Reading an antibody interface on an EthD family reductase, swap by swap

The starting design was an antibody Fv, made of heavy chain (HC) and light chain (LC) variable domains, modelled against a helix and neighbouring loops of an EthD family reductase from Spongiibacter. Every structure here, and every gain, loss or tie in binding, was a computational estimate rather than a measurement.

Target sequence: MIKVSISYFRSDDGCFDHDYYLSTHIPMVKEVLGDVCVRCEIDKGMFGAKSEQQAEVVAAVQLYVTSVDDFNEKFSVAQKAIIRDIKNYTNIMPSMQFSEVVSL

Starting design: VH: EVQLVESGGGLVKPGGSLRLSCAASGFTVSEAFMNWVRQAPGKGLEWVGRILPKEYGSPTDYAAPVKGRFTISRDDSKNTLYLQMNSLKSEDTAVYYCTTEKVRRGTILGMAYWGQGTLVTVSS VL: QSVLTQPPSVSGAPGQRVTISCTGSSSNMRPGHSVYWYQQLPGTAPKLIIYGNSKRASGVPDRFSASKSGPSASLAITGLQAEDEADYYCQSTDISLNGGGVFGTGTKVTVL

Co-folded model of the target and the binder:
């Protein structure tokens, strides 16, 4: 099982529209991926290790996908549309990572 | 040390075409968030369009009045941004600015760097 | 066509405070959209003075301040000076433009 992790890190000047991300952006990404995306988890940052600390990750999504190649094939077709939509919900540039899920 | 210099403005008849250039120095255009902004004589600023960095596949977007008539492109070897303007109309008469957005720690902070502009006049 | 609404002009005597409003719509100035302010002196290119809704760009005096509340934003200039006489534009992002820019109608500040 391959996981694609996309995270938006807190910065002094960053802003993020969680409602748009959840209701519009992520549904568009899932439509592009189709059956390649077997599970999707969307996170809204709450706070750090203590409740008075701001969350280091403002928002994140975990995409569980069939393979790296399958993901890249689907993503490359729609990359421009997905990337242009980012400015509709944030001025924060995302961080992306592929991981192998080695335990549940 | 960031500099942007627009050129290629001039007088053109309605229905004509014109290509504007924006020569950049002090940064790499293909890595930047580049915009065209225009200002009709005595009027306000109007966003024309943008091109995103090459690493994102260089997607472009345009304001409704110019969509389908204007095309933004880059020549990475010359570090230069272009605006191709076709089917020009009298309402396209304006000073055209190229601008780049400042980025700090992965966050986009607005159009911090502007050229001095180039005048396009569309008149019969 | 998307546009942010500003008053056409405001005026004040030297030392006074002026404010400039900026009003958007449901397609712009959303929680994920910052508001930026630009000063344009006659015959020059615009200059970014406010970013991130309220933060002053480098070299901008602290008599310039700004805020955003929902679809509305405001620029205030206190201690008004002759060199503040200029056109001021707000700017944000618009989802109908695929995250493209949208400018305000512009406000001329006159120092009396």

Numbering runs sequentially along each chain and follows no antibody scheme. Binder residues carry HC or LC, and residues without a chain label belong to the target.

CDR-H2 lay along the target helix at K80 and I83, while HC D61 and HC E101 formed salt bridges with R84 and K87. CDR-H3 ran beside a target loop, making backbone hydrogen bonds with N91 and M93. The acidic D13 paired with HC R104 and LC K55, and D17 with LC R30. CDR-L1 and CDR-L3 converged on N88. Each step tested one swap against the parent, meaning the best design up to that point.

Step 1 was HC Y56I, in CDR-H2, where the tyrosine rested against I83. The swap was predicted to make the antibody bind far worse. The variant could not be placed reliably on the target, leaving no new contacts to read. Isoleucine is hydrophobic too, but it may have lacked the reach and broad face of the ring.

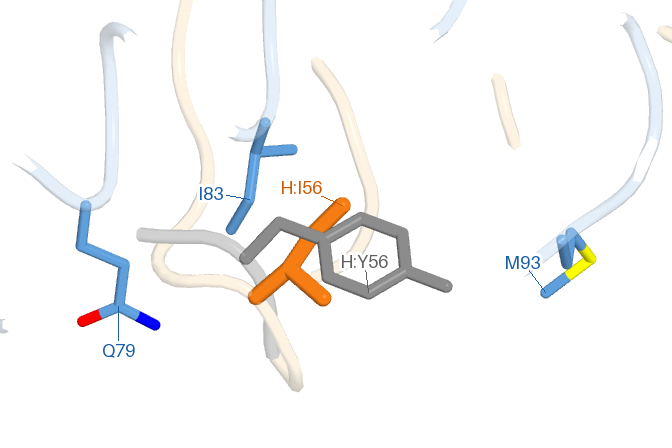
HC Y56I near target Q79, I83 and M93, with the old side chain in gray, the new one in orange and target residues in blue. These views use one predicted model apiece and draw its polar contacts as dashes; the discussion ignores those that don't recur across predictions.

Step 2 was HC G106Y, in CDR-H3, where the glycine made a backbone-to-backbone hydrogen bond with M93. The tyrosine form was expected to grip about as tightly as the parent. It kept that bond and leaned on F9, while HC I108 gained contact with M93 and LC S34 bonded to N91. There was evidently room for a large side chain, but the added contacts brought no clear benefit, and the swap was not kept.

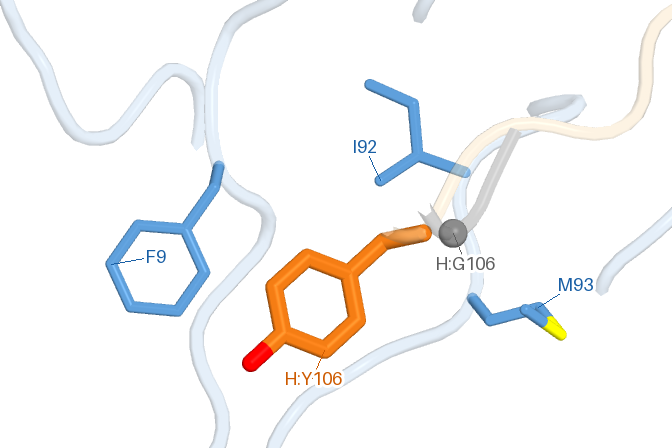
HC G106Y with target F9, I92 and M93.

Step 3 was LC G32S, in CDR-L1. The glycine lay in only faint contact with C15, F16, D17, Y89, T90 and N91. The computed verdict was much weaker binding. Serine pressed against D17 and Y89 and bonded to the backbone of N88, but HC F33 lost its contact with K87, HC I108 a hydrogen bond to N91, and LC P31 its contact with D17. In so enclosed a spot, even a small side chain probably pushed its neighbours out of place.

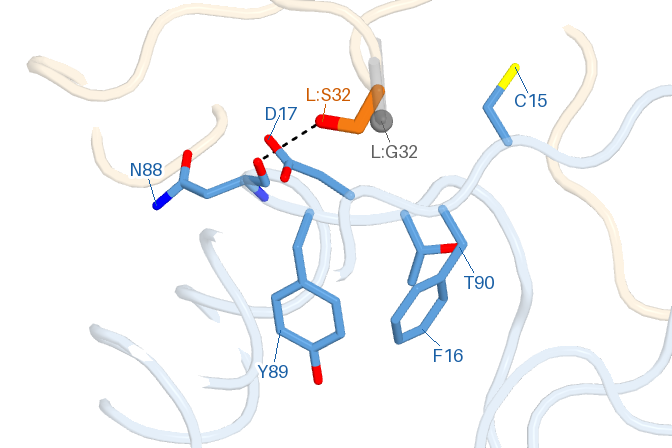
LC G32S among target C15, F16, D17, N88, Y89 and T90.

Step 4 was LC D94Y, in CDR-L3, where the aspartate just grazed N88. This was predicted to weaken binding greatly, and no trustworthy model of the complex emerged. So slight an original contact did not explain the loss. The aspartate may have supported the loop's shape, or the ring may not have fitted.

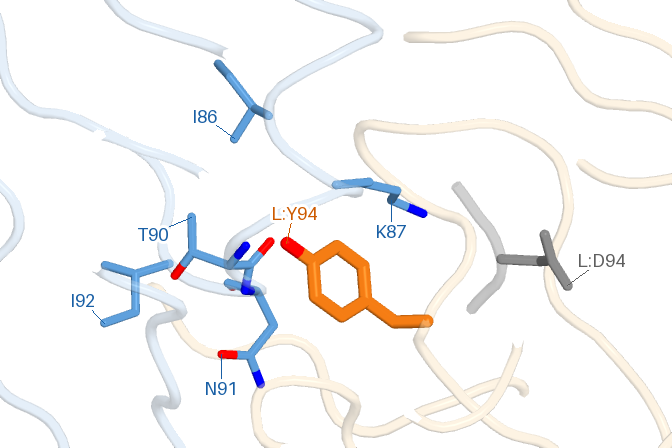
LC D94Y laid onto the parent's pose, with target I86, K87, T90, N91 and I92.

Step 5 was LC I95Y, also in CDR-L3, where the isoleucine sat against Y20 and N88. In the prediction, the tyrosine form held the target less tightly. It still met N88 but no longer Y20, and new contacts from HC V103 to M93 and LC S34 to N91 did not compensate. A compact aliphatic side chain seemed to suit this surface better than a long, flat one.

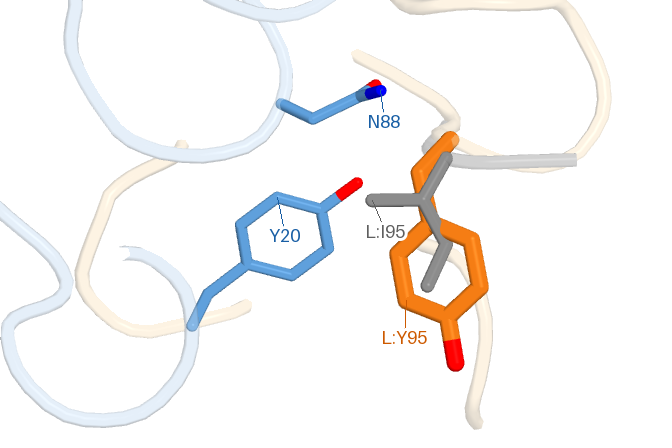
LC I95Y beside target Y20 and N88.

Step 6 was HC G106R, again replacing the glycine whose backbone paired with M93. Predicted binding improved, and this variant became the parent. Arginine preserved the pairing, lay along M93 and added hydrogen bonds to the backbone of M93 and P94. Its flexible stem can cover a hydrophobic neighbour while its tip donates hydrogen bonds to carbonyl oxygens, a combination that probably suited this exposed stretch of backbone.

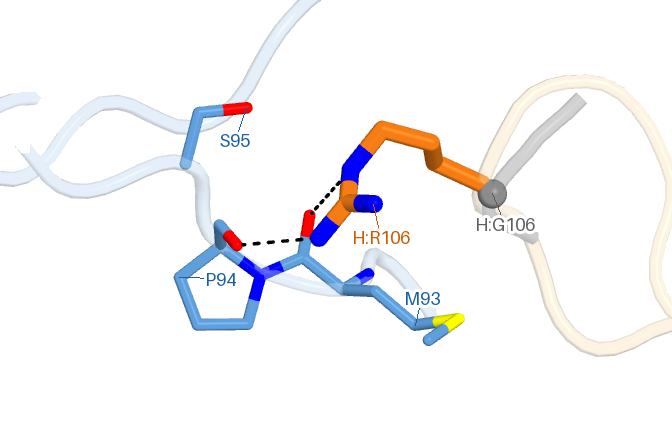
HC G106R alongside target M93, P94 and S95.

Step 7 was LC G99N, in CDR-L3, where the glycine backbone hydrogen-bonded to N88. The swap made the modelled binding far worse. Asparagine bonded to the backbone of R84 instead, and HC D61 settled against R84, but LC H33 lost its bond to the K87 backbone and LC N98 lost contact with R84. Glycine likely allowed a close approach to the helix that a side chain disturbed.

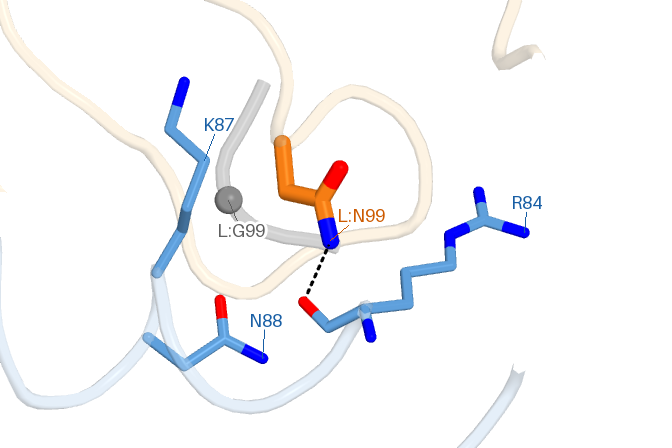
LC G99N near target R84, K87 and N88.

Step 8 tried LC G32S on the parent carrying HC R106, with the glycine still lightly touching the C15 to D17 and Y89 to N91 segments. The serine form was predicted to grip less tightly. It made the same contacts as in step 3, while LC P31 again left D17 and LC H33 lost its bonds to the backbone of K87 and N88. Disturbed neighbours in both backgrounds strengthened the case for crowding.

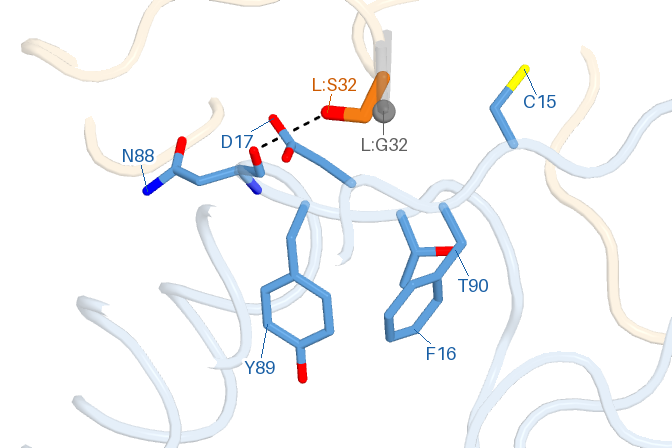
LC G32S with target C15, F16, D17, N88, Y89 and T90.

Step 9 revisited LC I95Y on that same parent, where the isoleucine contacted Y20 and N88. The computed verdict was weaker binding. This time tyrosine retained both contacts, so losing Y20 could not be the whole explanation for step 5. The quality of the fit may have mattered more than which residues were touched.

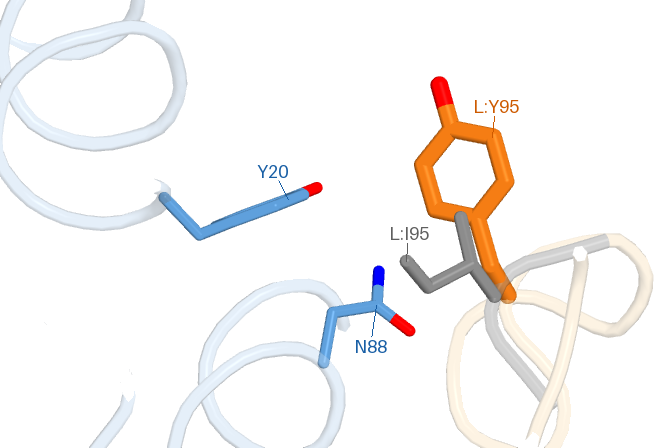
LC I95Y with target Y20 and N88.

Step 10 was LC T93Q, in CDR-L3, where the threonine only brushed K87. The swap was predicted to make the antibody bind better, and it was carried forward with HC R106. Glutamine's contact with K87 was just as marginal, so the contacts did not explain the gain. An indirect effect on the loop was possible.

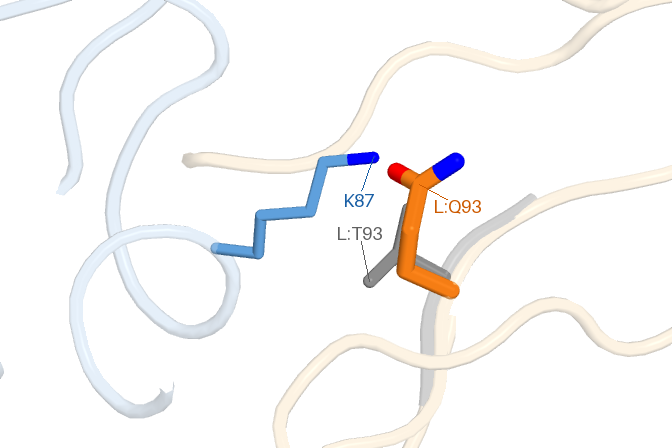
LC T93Q near target K87.

Step 11 was HC R106G, removing the arginine that paired with the M93 backbone, lay against M93 and bonded to the P94 backbone. The glycine form had a looser predicted grip. Only the backbone pairing survived at this position, and HC Y56 lost a contact it had gained with M93, although the HC E55 backbone picked up a bond to Q79. This reversal supported the inference that the arginine side chain itself contributed.

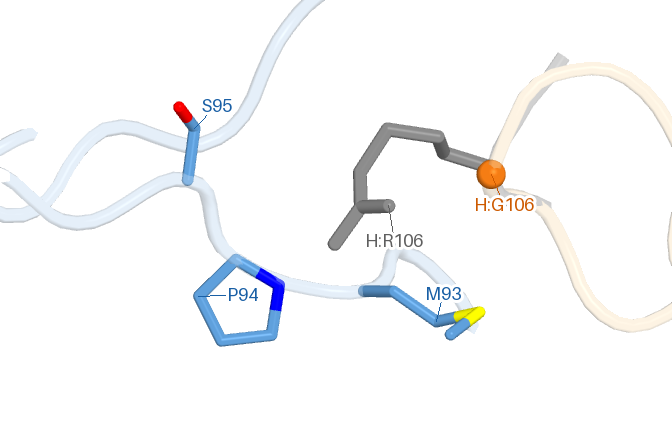
HC R106G beside target M93, P94 and S95.

Step 12 was HC R106Y, replacing the same arginine and its contacts with M93 and P94. Modelled binding worsened. Tyrosine kept the backbone pairing and turned to F9 without bonding to P94. HC I108 gained contact with M93, and HC T107 lost contact with N91. The result agreed with step 2 and suggested that bulk could not stand in for arginine's hydrogen bonds.

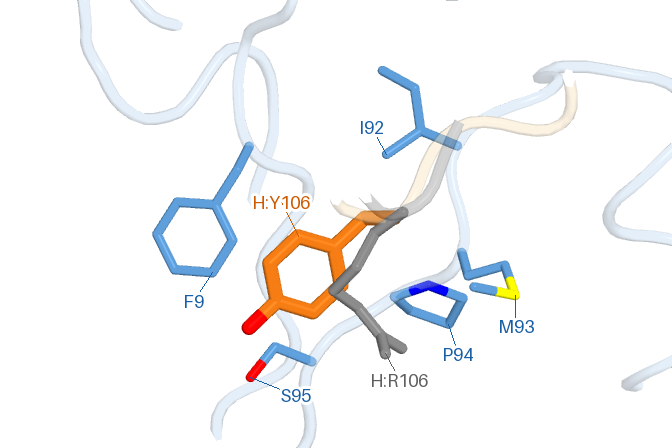
HC R106Y with target F9, I92, M93, P94 and S95.

Step 13 was HC E55S, in CDR-H2, where the glutamate made only glancing contact with Q79. The swap made no appreciable difference to predicted binding, and the parent stayed. Serine was equally peripheral, so neither length nor negative charge appeared important here.

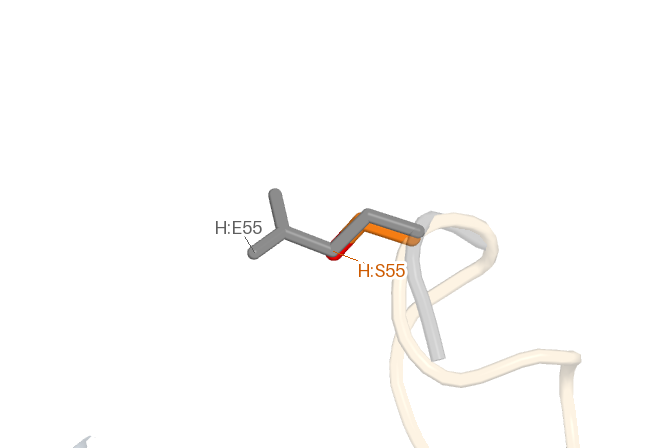
HC E55S, with no target residue close enough to be drawn.

Step 14 was HC R106V, once more exchanging the arginine that engaged M93 and P94. The valine form was expected to grip far less tightly. It still paired with and rested against M93, but could not reach the P94 backbone, and the contacts of HC Y56 with M93 and HC T107 with N91 disappeared. Glycine and tyrosine also lacked the P94 bond yet cost less, so valine's branching close to the backbone may have further strained the loop.

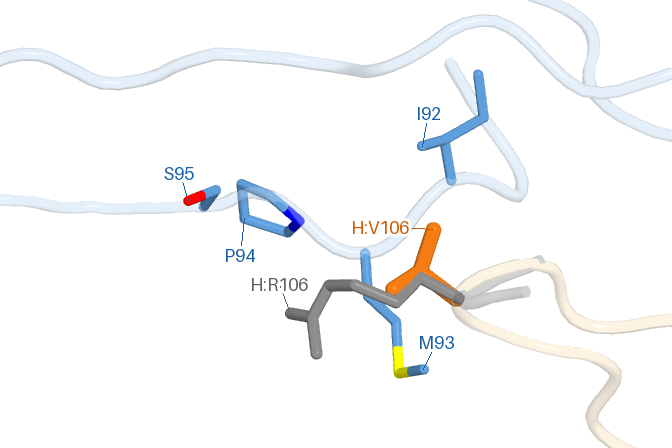
HC R106V with target I92, M93, P94 and S95.

Step 15 was HC L52Y, in CDR-H2, where the leucine scarcely reached I83. The computed verdict was stronger binding, and the variant became the parent. Tyrosine lay against both I83 and K87, while HC P59 gained contact with I83 and HC R106 with S95. These changes came with HC T107 leaving N91 and HC K67 approaching the similarly charged R84. The ring probably filled spare room over the helix, covering isoleucine and the hydrocarbon stem of lysine.

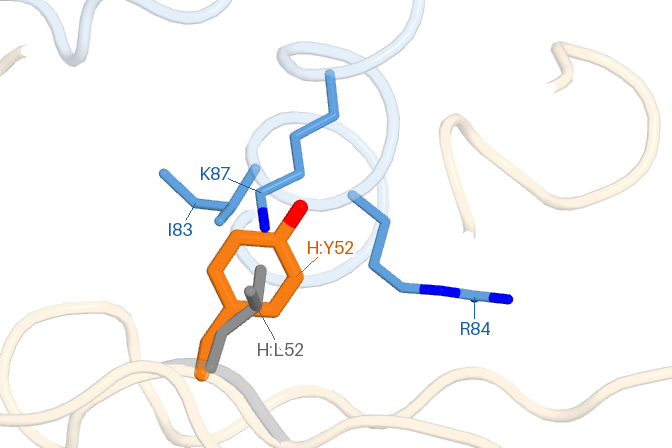
HC L52Y beside target I83, R84 and K87.

Step 16 was LC I95P, at an isoleucine that in this parent leaned on N88. The swap was predicted to make binding far worse. Proline hardly met N88, and the contacts of HC Y52 with K87 and HC P59 with I83 were lost. LC H33 gained contact with N88, LC S34 bonded to N91 and HC K67 moved away from R84, without offsetting the loss. Proline's short, rigid ring may have reshaped CDR-L3 and shifted the antibody on the helix.

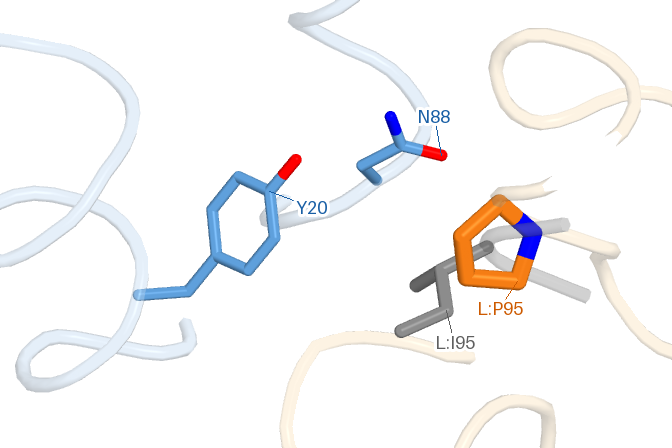
LC I95P near target Y20 and N88.

The best design overall was the one from step 15, carrying HC L52Y, HC G106R and LC T93Q. It was predicted to bind far better than the starting design, with a confidently modelled interface.

Final design: VH: EVQLVESGGGLVKPGGSLRLSCAASGFTVSEAFMNWVRQAPGKGLEWVGRIYPKEYGSPTDYAAPVKGRFTISRDDSKNTLYLQMNSLKSEDTAVYYCTTEKVRRRTILGMAYWGQGTLVTVSS VL: QSVLTQPPSVSGAPGQRVTISCTGSSSNMRPGHSVYWYQQLPGTAPKLIIYGNSKRASGVPDRFSASKSGPSASLAITGLQAEDEADYYCQSQDISLNGGGVFGTGTKVTVL

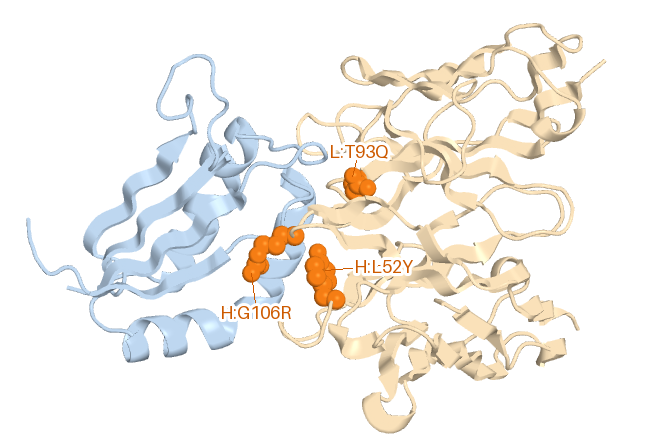
The whole final complex, with the target in pale blue, the binder in pale orange and the side chains that differ from the start as orange spheres.

For this target, the predictions favored aromatic cover over the helix at I83 and K87, supplied by tyrosines at HC 52 and HC 56. Along M93 to S95 they favored backbone pairing together with a long, flexible hydrogen-bond donor, with arginine at HC 106 outperforming glycine, tyrosine and valine. Around N88 they favored a close fit, with glycines at LC 32 and LC 99, aspartate at LC 94 and isoleucine at LC 95. Glutamine was preferred at LC 93 for reasons the contacts left unclear, and HC 55 tolerated serine. The final interface also set acidic side chains against R84 and K87 and basic ones against D13 and D17, though no swap tested these salt bridges.

The changes to avoid, according to the predictions, were trading the HC 56 ring for isoleucine, adding side chains at the two LC glycines, putting tyrosine at LC 94 or LC 95, and placing proline at LC 95 or valine at HC 106.